Student: The target is restriction endonuclease subunit S from Cyanophyceae, or possibly one domain of it.

Its sequence: MTIPPEILSLVEQLNQQLDSIDEQANEGLAIAIQLLERFPNNARLIGLSANLGNILFFVYSFRNRIEGITERISGITASNNAIREAGEELSEIWGRVLECKIIVDRSVVVLKDLQ

The starting 94-residue minibinder: EYEIEFEQDIEIDGKEYIATVVMVREDDKDDDTVTLTLTFNFTDEDGDTITVEFKLTVTKDDDNDTADVSVDVSVDDDDDLDDILFYGLRSFLD

Computed backbone of the complex, before any changes:
Amino acid sequence: MTIPPEILSLVEQLNQQLDSIDEQANEGLAIAIQLLERFPNNARLIGLSANLGNILFFVYSFRNRIEGITERISGITASNNAIREAGEELSEIWGRVLECKIIVDRSVVVLKDLQ
Amino acid sequence: EYEIEFEQDIEIDGKEYIATVVMVREDDKDDDTVTLTLTFNFTDEDGDTITVEFKLTVTKDDDNDTADVSVDVSVDDDDDLDDILFYGLRSFLD
């Protein structure tokens, strides 16, 4: 056994949150693009679009970081210190993912209310 | 195709920046695709500027009223960019 179960559980939860955020950001951007056809000079719609695109960029980045962390500690030579550092990195990513979720959830609500 | 430009003062971790935003929209009717190119310039008080370009490509699915989105992000030259991207754009939410 190369990866502790508590780290595998955290990775699974992170990936589930990232999948949800990805789906909601895509929904929000579809709405924003439709609204920008009618209101092309609206600074708030432009900002919401940039924020949702930025979130999709971070989802991709977080998936890559999580994969790299998992590979780094999956060898039989992984030290206890490496496992501890991986947990700390994943906890940091978790905090950023929760912030992305708050932004995405709020952005989608705002966009749906403007429809 | 159209172009919008505006300017906003922002603060990240106690450091102030001026953000300038330009949006260019391109519609491709043959592919049912809309591309938004959003160019941000963040200038700090020392005059150093970081440029971030978001290229958002949205392809519409006429049958389902859904869209597939791809995002390409290009940054000019700064490894400390994560905080600017992560926190700086939140000002458009309140």
């Amino acid at each position: 056994m190369t990866i502790p179960p508590e780290i595998l559980s955290l990775v699974e939860q992170l990936n589930q949150q990232l999948d949800s955020i990805d789906e909601q950001a895509n929904e929000g951007l579809a709405i924003a693009i439709q609204l920008l056809e009618r209101f092309p000079n609206n600074a708030r719609l432009i900002g919401l679009s940039a924020n949702l695109g930025n979130i999709l960029f971070f989802v991709y980045s977080f998936r890559n970081r999580i994969e790299g962390i998992t590979e780094r500690i999956s060898g039989i030579t992984a030290s206890n210190n490496a496992i501890r550092e991986a947990g700390e990195e994943l906890s940091e990513i978790w905090g950023r993912v929760l912030e992305c979720k708050i932004i995405v959830d709020r952005s989608v609500v705002v966009l749906k209310d403007l429809q | 195709e159209y172009e919008i430009e505006f300017e906003q003062d922002i603060e990240i971790d106690g450091k102030e920046y001026i953000a300038t935003v330009v949006m260019v929209r391109e519609d491709d009717k043959d592919d049912d695709t809309v591309t938004l190119t959003l160019t941000f310039n963040f200038t700090d008080e020392d005059g150093d500027t970081i440029t971030v370009e978001f290229k958002l490509t949205v392809t519409k699915d006429d049958d389902n009223d859904t869209a597939d989105v791809s995002v390409d992000v290009s940054v000019d030259d700064d490894d400390d960019l994560d905080d600017i991207l992560f926190y700086g754009l939140r000002s458009f939410l309140d």

Where do they meet?

Tutor: At a mostly helical site. The binder's strands cover target I33, I46, A50 and G53, while its helix lies against target F58 and I103. All structures and outcomes here are computed rather than measured, so real binding may differ.

Student: If we introduce I to S at position 4 and F to Q at position 40, should we expect the binder to improve?

Tutor: No, expect no meaningful change. Binder S4 still touches target I46 and adds hydrogen bonds to target N41 and the P40 backbone. Binder Q40 stays on target A50 and hydrogen-bonds to target N54. Contacts lost elsewhere may offset these gains, and the starting design remains the running best.

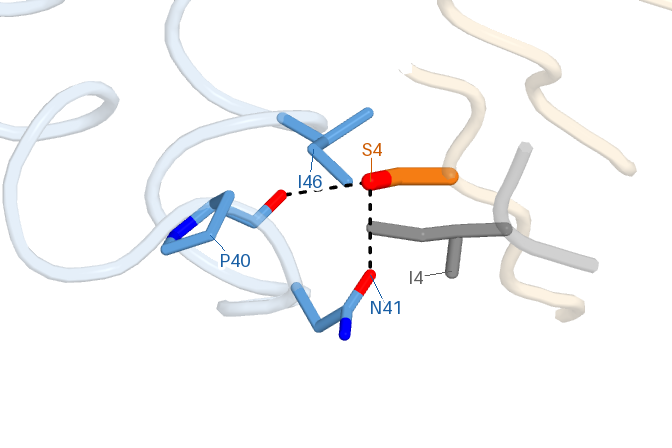
I to S at position 4 beside target P40, N41 and I46, with the old side chain gray, the new one orange and target residues blue. Throughout, dashed lines are the polar contacts of just the one model drawn; the discussion ignores those that don't recur across predictions.

Student: Would Y to L at position 2, V to W at 69 and V to T at 71 be a gain or a loss?

Tutor: A large predicted loss. Originally, binder Y2 rests on target P40, and both valines meet target L56. This candidate cannot be placed reliably, so crowding by tryptophan is only a guess.

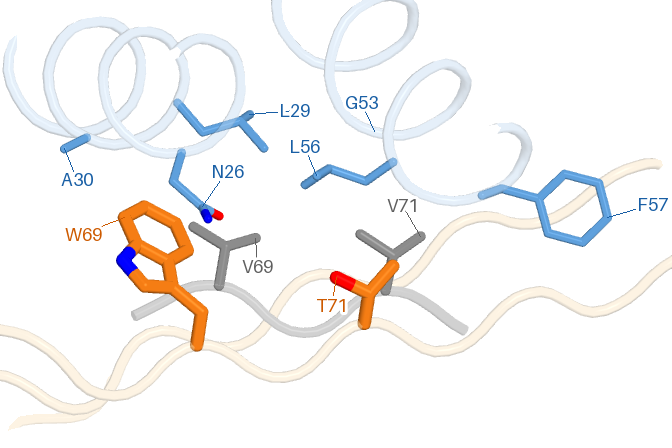
V to W at 69 and V to T at 71, overlaid on the earlier pose near target L29 and L56.

Student: What is the net effect of L to N at position 38 and D to Y at 83?

Tutor: A large net loss in predicted binding. Binder L38 starts against target A50, while binder D83 only grazes target R96. The new arrangement is uncertain, but burying a polar amide in place of leucine could be costly.

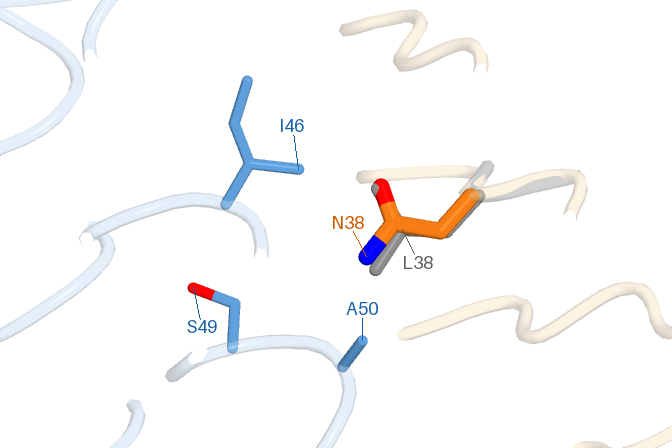
L to N at 38, overlaid on the earlier pose near target I46, S49 and A50.

Student: Is binding enhanced by F to Y at position 6, L to A at 36 and F to Y at 54?

Tutor: No, it is predicted to diminish. The original side chains cover target A43, I33 and the G53–N54 pair, respectively. Added hydroxyls and a shortened side chain may suit that surface poorly, though there is no dependable pose to check.

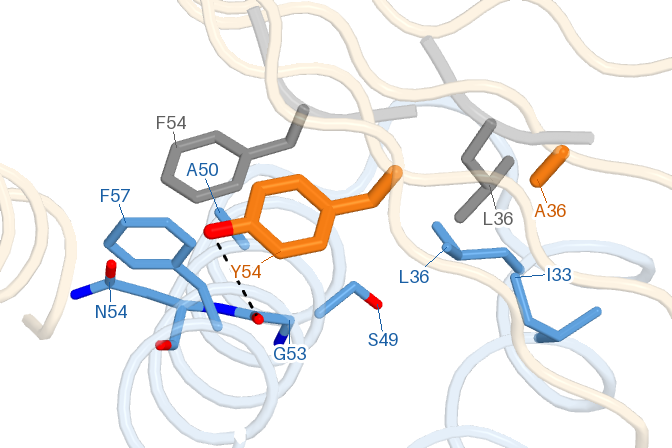
F to Y at 54 and L to A at 36, near target I33, G53 and N54.

Student: Would A to M at position 19 and L to I at both 38 and 56 strengthen the grip?

Tutor: Yes, modelled binding strengthens, making this the running best. Binder residue 38 extends from target A50 to I46 and S49, and binder residue 56 adds target L29 to G53. Isoleucine branches nearer the backbone, which may fit these helices better. Binder residue 19 makes no consistent contact either way.

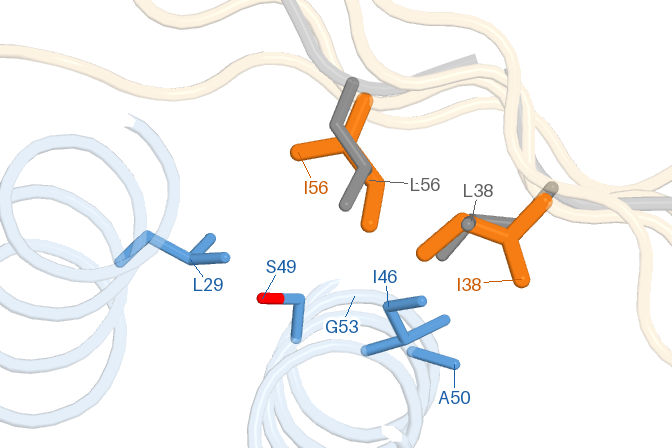
L to I at 38 and 56, near target L29, I46, A50 and G53.

Student: With I to F at position 38, D to E at 82 and L to N at 89, should we expect improvement?

Tutor: No, expect a decline. Binder F38 adds bulk without new partners. Binder residue 82 trades a salt bridge with target R96 for contact with target F58, and binder N89 settles against target N51. Crowding or the lost charge pair could be responsible.

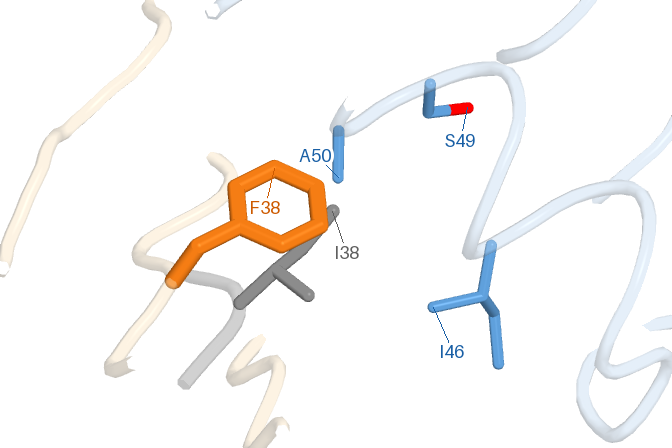
I to F at 38, near target I46, S49 and A50.

Student: Would F to N at position 54 and A to E at 67 be a gain or a loss?

Tutor: A predicted loss. The binder's ring covers target A50, G53 and N54, whereas asparagine only hydrogen-bonds to target N54, probably a poor exchange. Binder residue 67 merely brushes the target in either form.

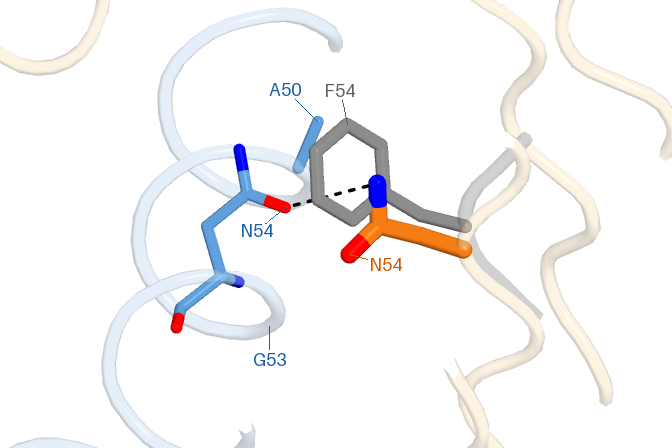
F to N at 54, near target A50, G53 and N54.

Student: What is the net effect of I to T at position 4 and V to T at 73?

Tutor: A large net gain in predicted binding, so this becomes the running best. Binder T4 keeps isoleucine's contacts with target N41 and I46, and hydrogen-bonds to N41 and the P40 backbone. Having both a hydroxyl and a methyl plausibly suits this partly polar edge. Binder R90 also gains a salt bridge with target E99. Binder residue 73 has no stable contact before or after, but its contribution cannot be separated.

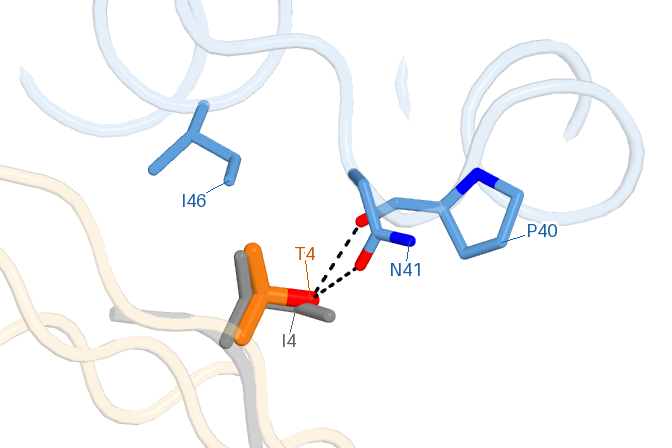
I to T at 4, near target P40, N41 and I46.

Student: Is binding enhanced by V to A at position 21 and F to N at 54?

Tutor: No, computed binding is diminished. Binder residue 54 again swaps ring packing for a hydrogen bond to target N54, and binder residue 21 loses a faint touch on target I46. The salt bridge to target E99 also disappears.

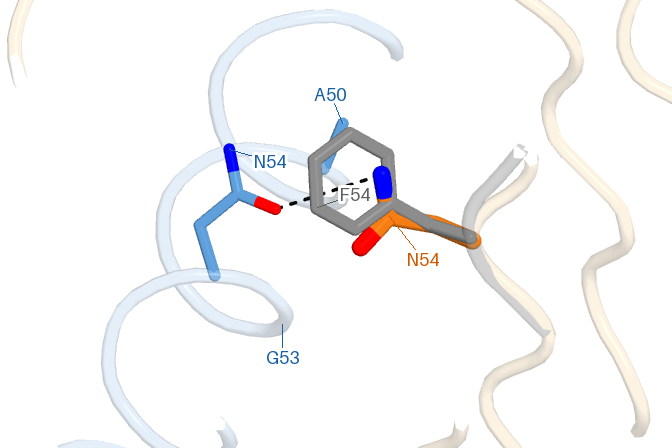
F to N at 54, beside target A50, G53 and N54.

Student: Would F to Q at position 40 and K to V at 55 strengthen the grip?

Tutor: No, the modelled grip weakens. Binder Q40 leaves target A50 to hydrogen-bond with target N54, and binder I38 and I56 lose some packing, suggesting a looser hydrophobic center. Binder residue 55 has no regular target partner either way.

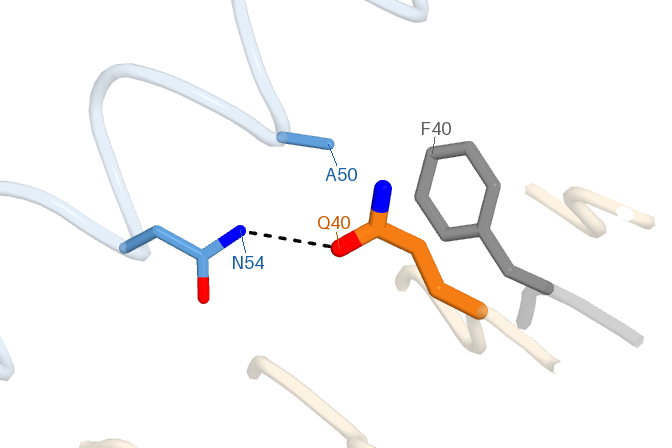
F to Q at 40, near target A50 and N54.

Student: Should we expect improvement from R to K at position 25, L to Y at 85 and R to Q at 90?

Tutor: No, expect a steep decline. Binder K25 keeps the salt bridge to target E37 but loses arginine's hydrogen bond to the target I33 backbone. Neutral binder Q90 gives up the salt bridge with target E99. Binder Y85 adds contact with target F58, apparently too little to compensate.

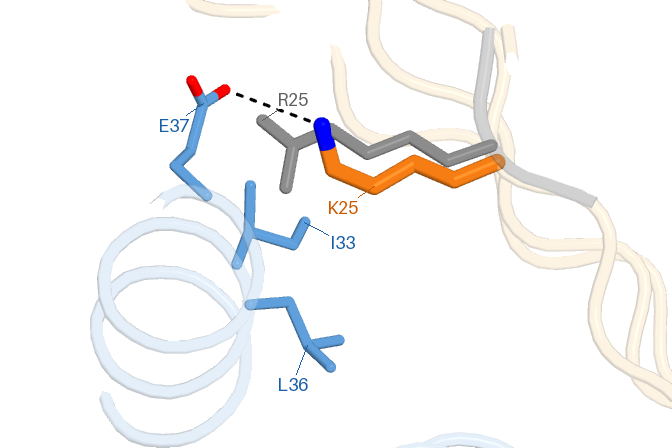
R to K at 25, near target I33, L36 and E37.

Student: Would R to L at position 90 and L to N at 93 be a gain or a loss?

Tutor: A predicted loss. Binder L90 gains target I55 and F58 but forfeits the charge pair with target E99. Binder N93 hydrogen-bonds to the target G47 backbone but loses target R44, R106 and S107. The new contacts seem worth less than the old.

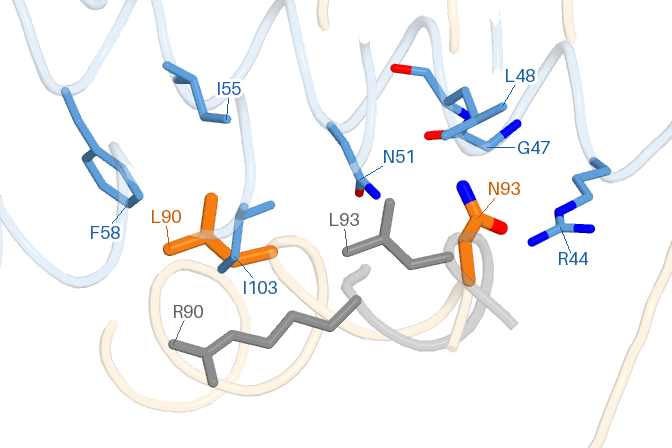
L to N at 93 and R to L at 90, near target G47, L48, F58 and I103.

Student: What is the net effect of R to K at position 25 and F to N at 54?

Tutor: A large net loss in computed binding. Binder K25 touches target L36 but holds neither target E37 nor the I33 backbone. Binder residue 54 again trades packing for a hydrogen bond, so two patches probably suffer together.

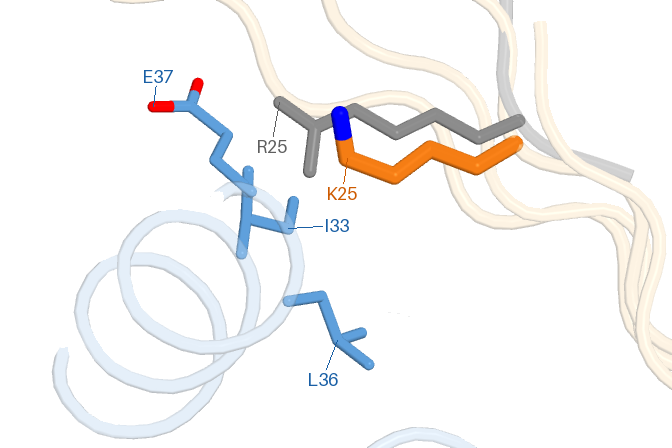
R to K at 25, beside target I33, L36 and E37.

Student: Is binding enhanced by V to A at position 34, L to A at 36 and F to Q at 40?

Tutor: No, it is predicted to fall sharply. Both alanines scarcely reach target I33, which the larger side chains cover, likely leaving a gap. Binder Q40 keeps target A50 and bonds to target N54, but the salt bridge to target E37 is lost.

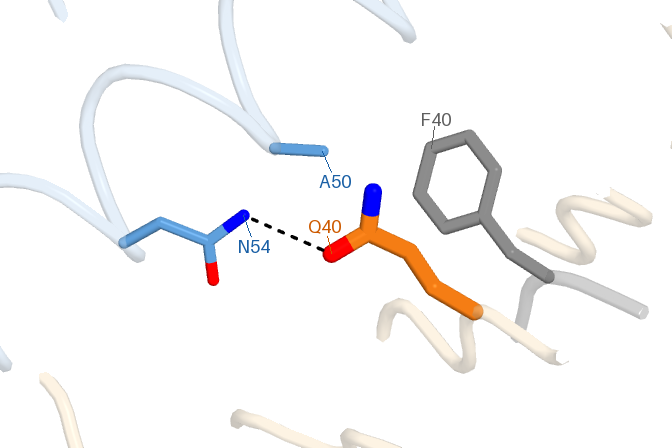
F to Q at 40, beside target A50 and N54.

Student: Would F to Q at position 40 and R to L at 90 strengthen the grip?

Tutor: No, the modelled grip weakens greatly. Binder Q40 only skims target A50, and binder L90 keeps target I103 without pairing with target E99. Both losses may matter.

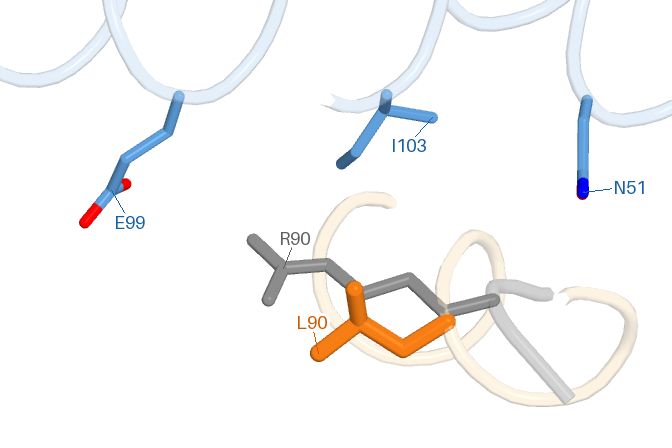
R to L at 90, near target N51, E99 and I103.

Student: If we introduce Y to H at position 2 and L to Q at 93, should we expect improvement?

Tutor: No, expect little change, so the running best stays. Binder H2 lets go of target L36 and P40. Binder Q93 leaves target R44 and L48 but hydrogen-bonds to target N51, R106 and S107, perhaps balancing the losses.

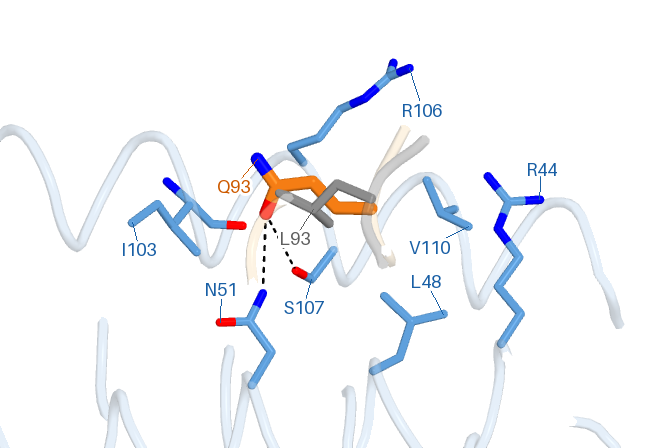
L to Q at 93, near target N51, R106 and S107.

Student: Would M to L at position 23, V to L at 69 and L to N at 93 be a gain or a loss?

Tutor: A large predicted loss. Binder L23 drops target L36, binder L69 loses target G53, L56 and F57, and binder N93 replaces its contacts with a hydrogen bond to target N51. Even among hydrophobic side chains, shape seems to matter.

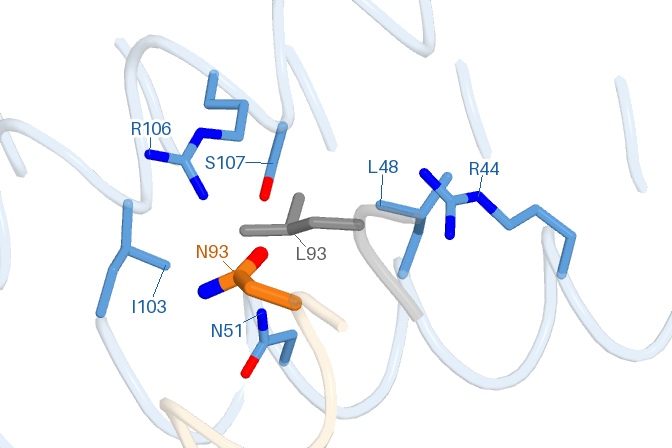
L to N at 93, near target L48, N51 and S107.

Student: What is the net effect of L to T at position 36, I to L at 38 and A to G at 67?

Tutor: A large net loss is expected. Binder T36 still meets target I33, but binder L38 loses target I46, and binder G67 loses a backbone hydrogen bond to target N26. Binder Y2 and T4 also shed hydrogen bonds, suggesting the sheet shifts.

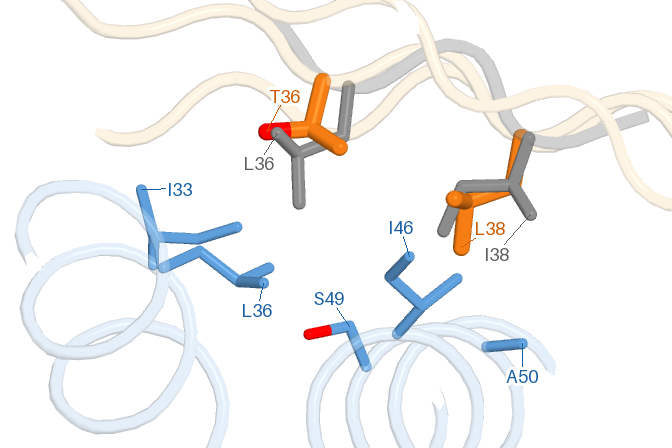
I to L at 38 and L to T at 36, near target I33, I46 and A50.

Student: Is binding enhanced by F to V at position 6 and R to I at 25?

Tutor: No, predicted binding is greatly diminished. The smaller binder V6 keeps target A43 but misses I46. Binder I25 leans on target L36, with no polar group to hold target E37 or the I33 backbone.

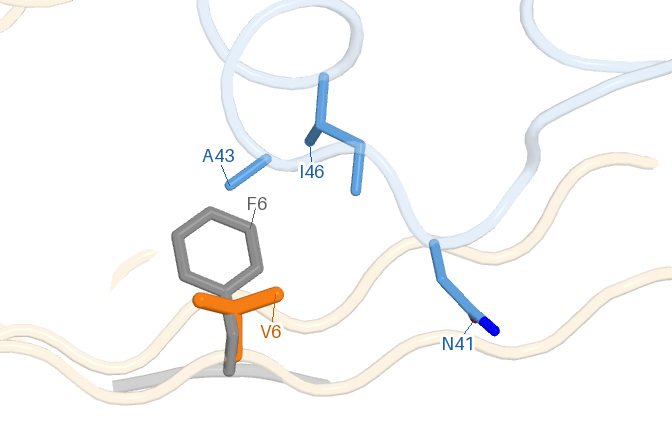
F to V at 6, near target N41, A43 and I46.

Student: Which design is best overall?

Tutor: The one combining I to T at position 4, A to M at 19, L to I at 38 and 56, and V to T at 73. It is predicted to bind far better than the start.

Its sequence: EYETEFEQDIEIDGKEYIMTVVMVREDDKDDDTVTLTITFNFTDEDGDTITVEFKITVTKDDDNDTADVSVDTSVDDDDDLDDILFYGLRSFLD

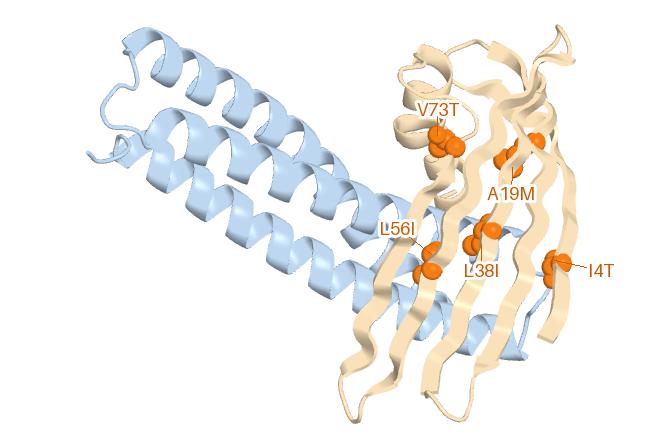
The final complex, with the target pale blue, the binder pale orange and the mutated side chains as orange spheres.

Student: So what does this target want from a binder?

Tutor: The mutations come in groups, so individual roles are inferred. The predictions favor a closely fitted hydrophobic sheet: binder V34 and L36 over target I33, binder F6, M23 and I38 around target I46, binder F40 and F54 over target A50, and binder I56 and V69 against target G53.

Around that center, they favor threonine at binder position 4 for the target's P40–N41 loop, and arginines at binder positions 25 and 90 for target E37 and E99. Binder position 93 suits leucine and seems to tolerate glutamine, while both candidates with the shorter asparagine fare worse. The predictions argue against replacing those arginines, shrinking the hydrophobic side chains, or trading a central aromatic ring for a hydrogen bond.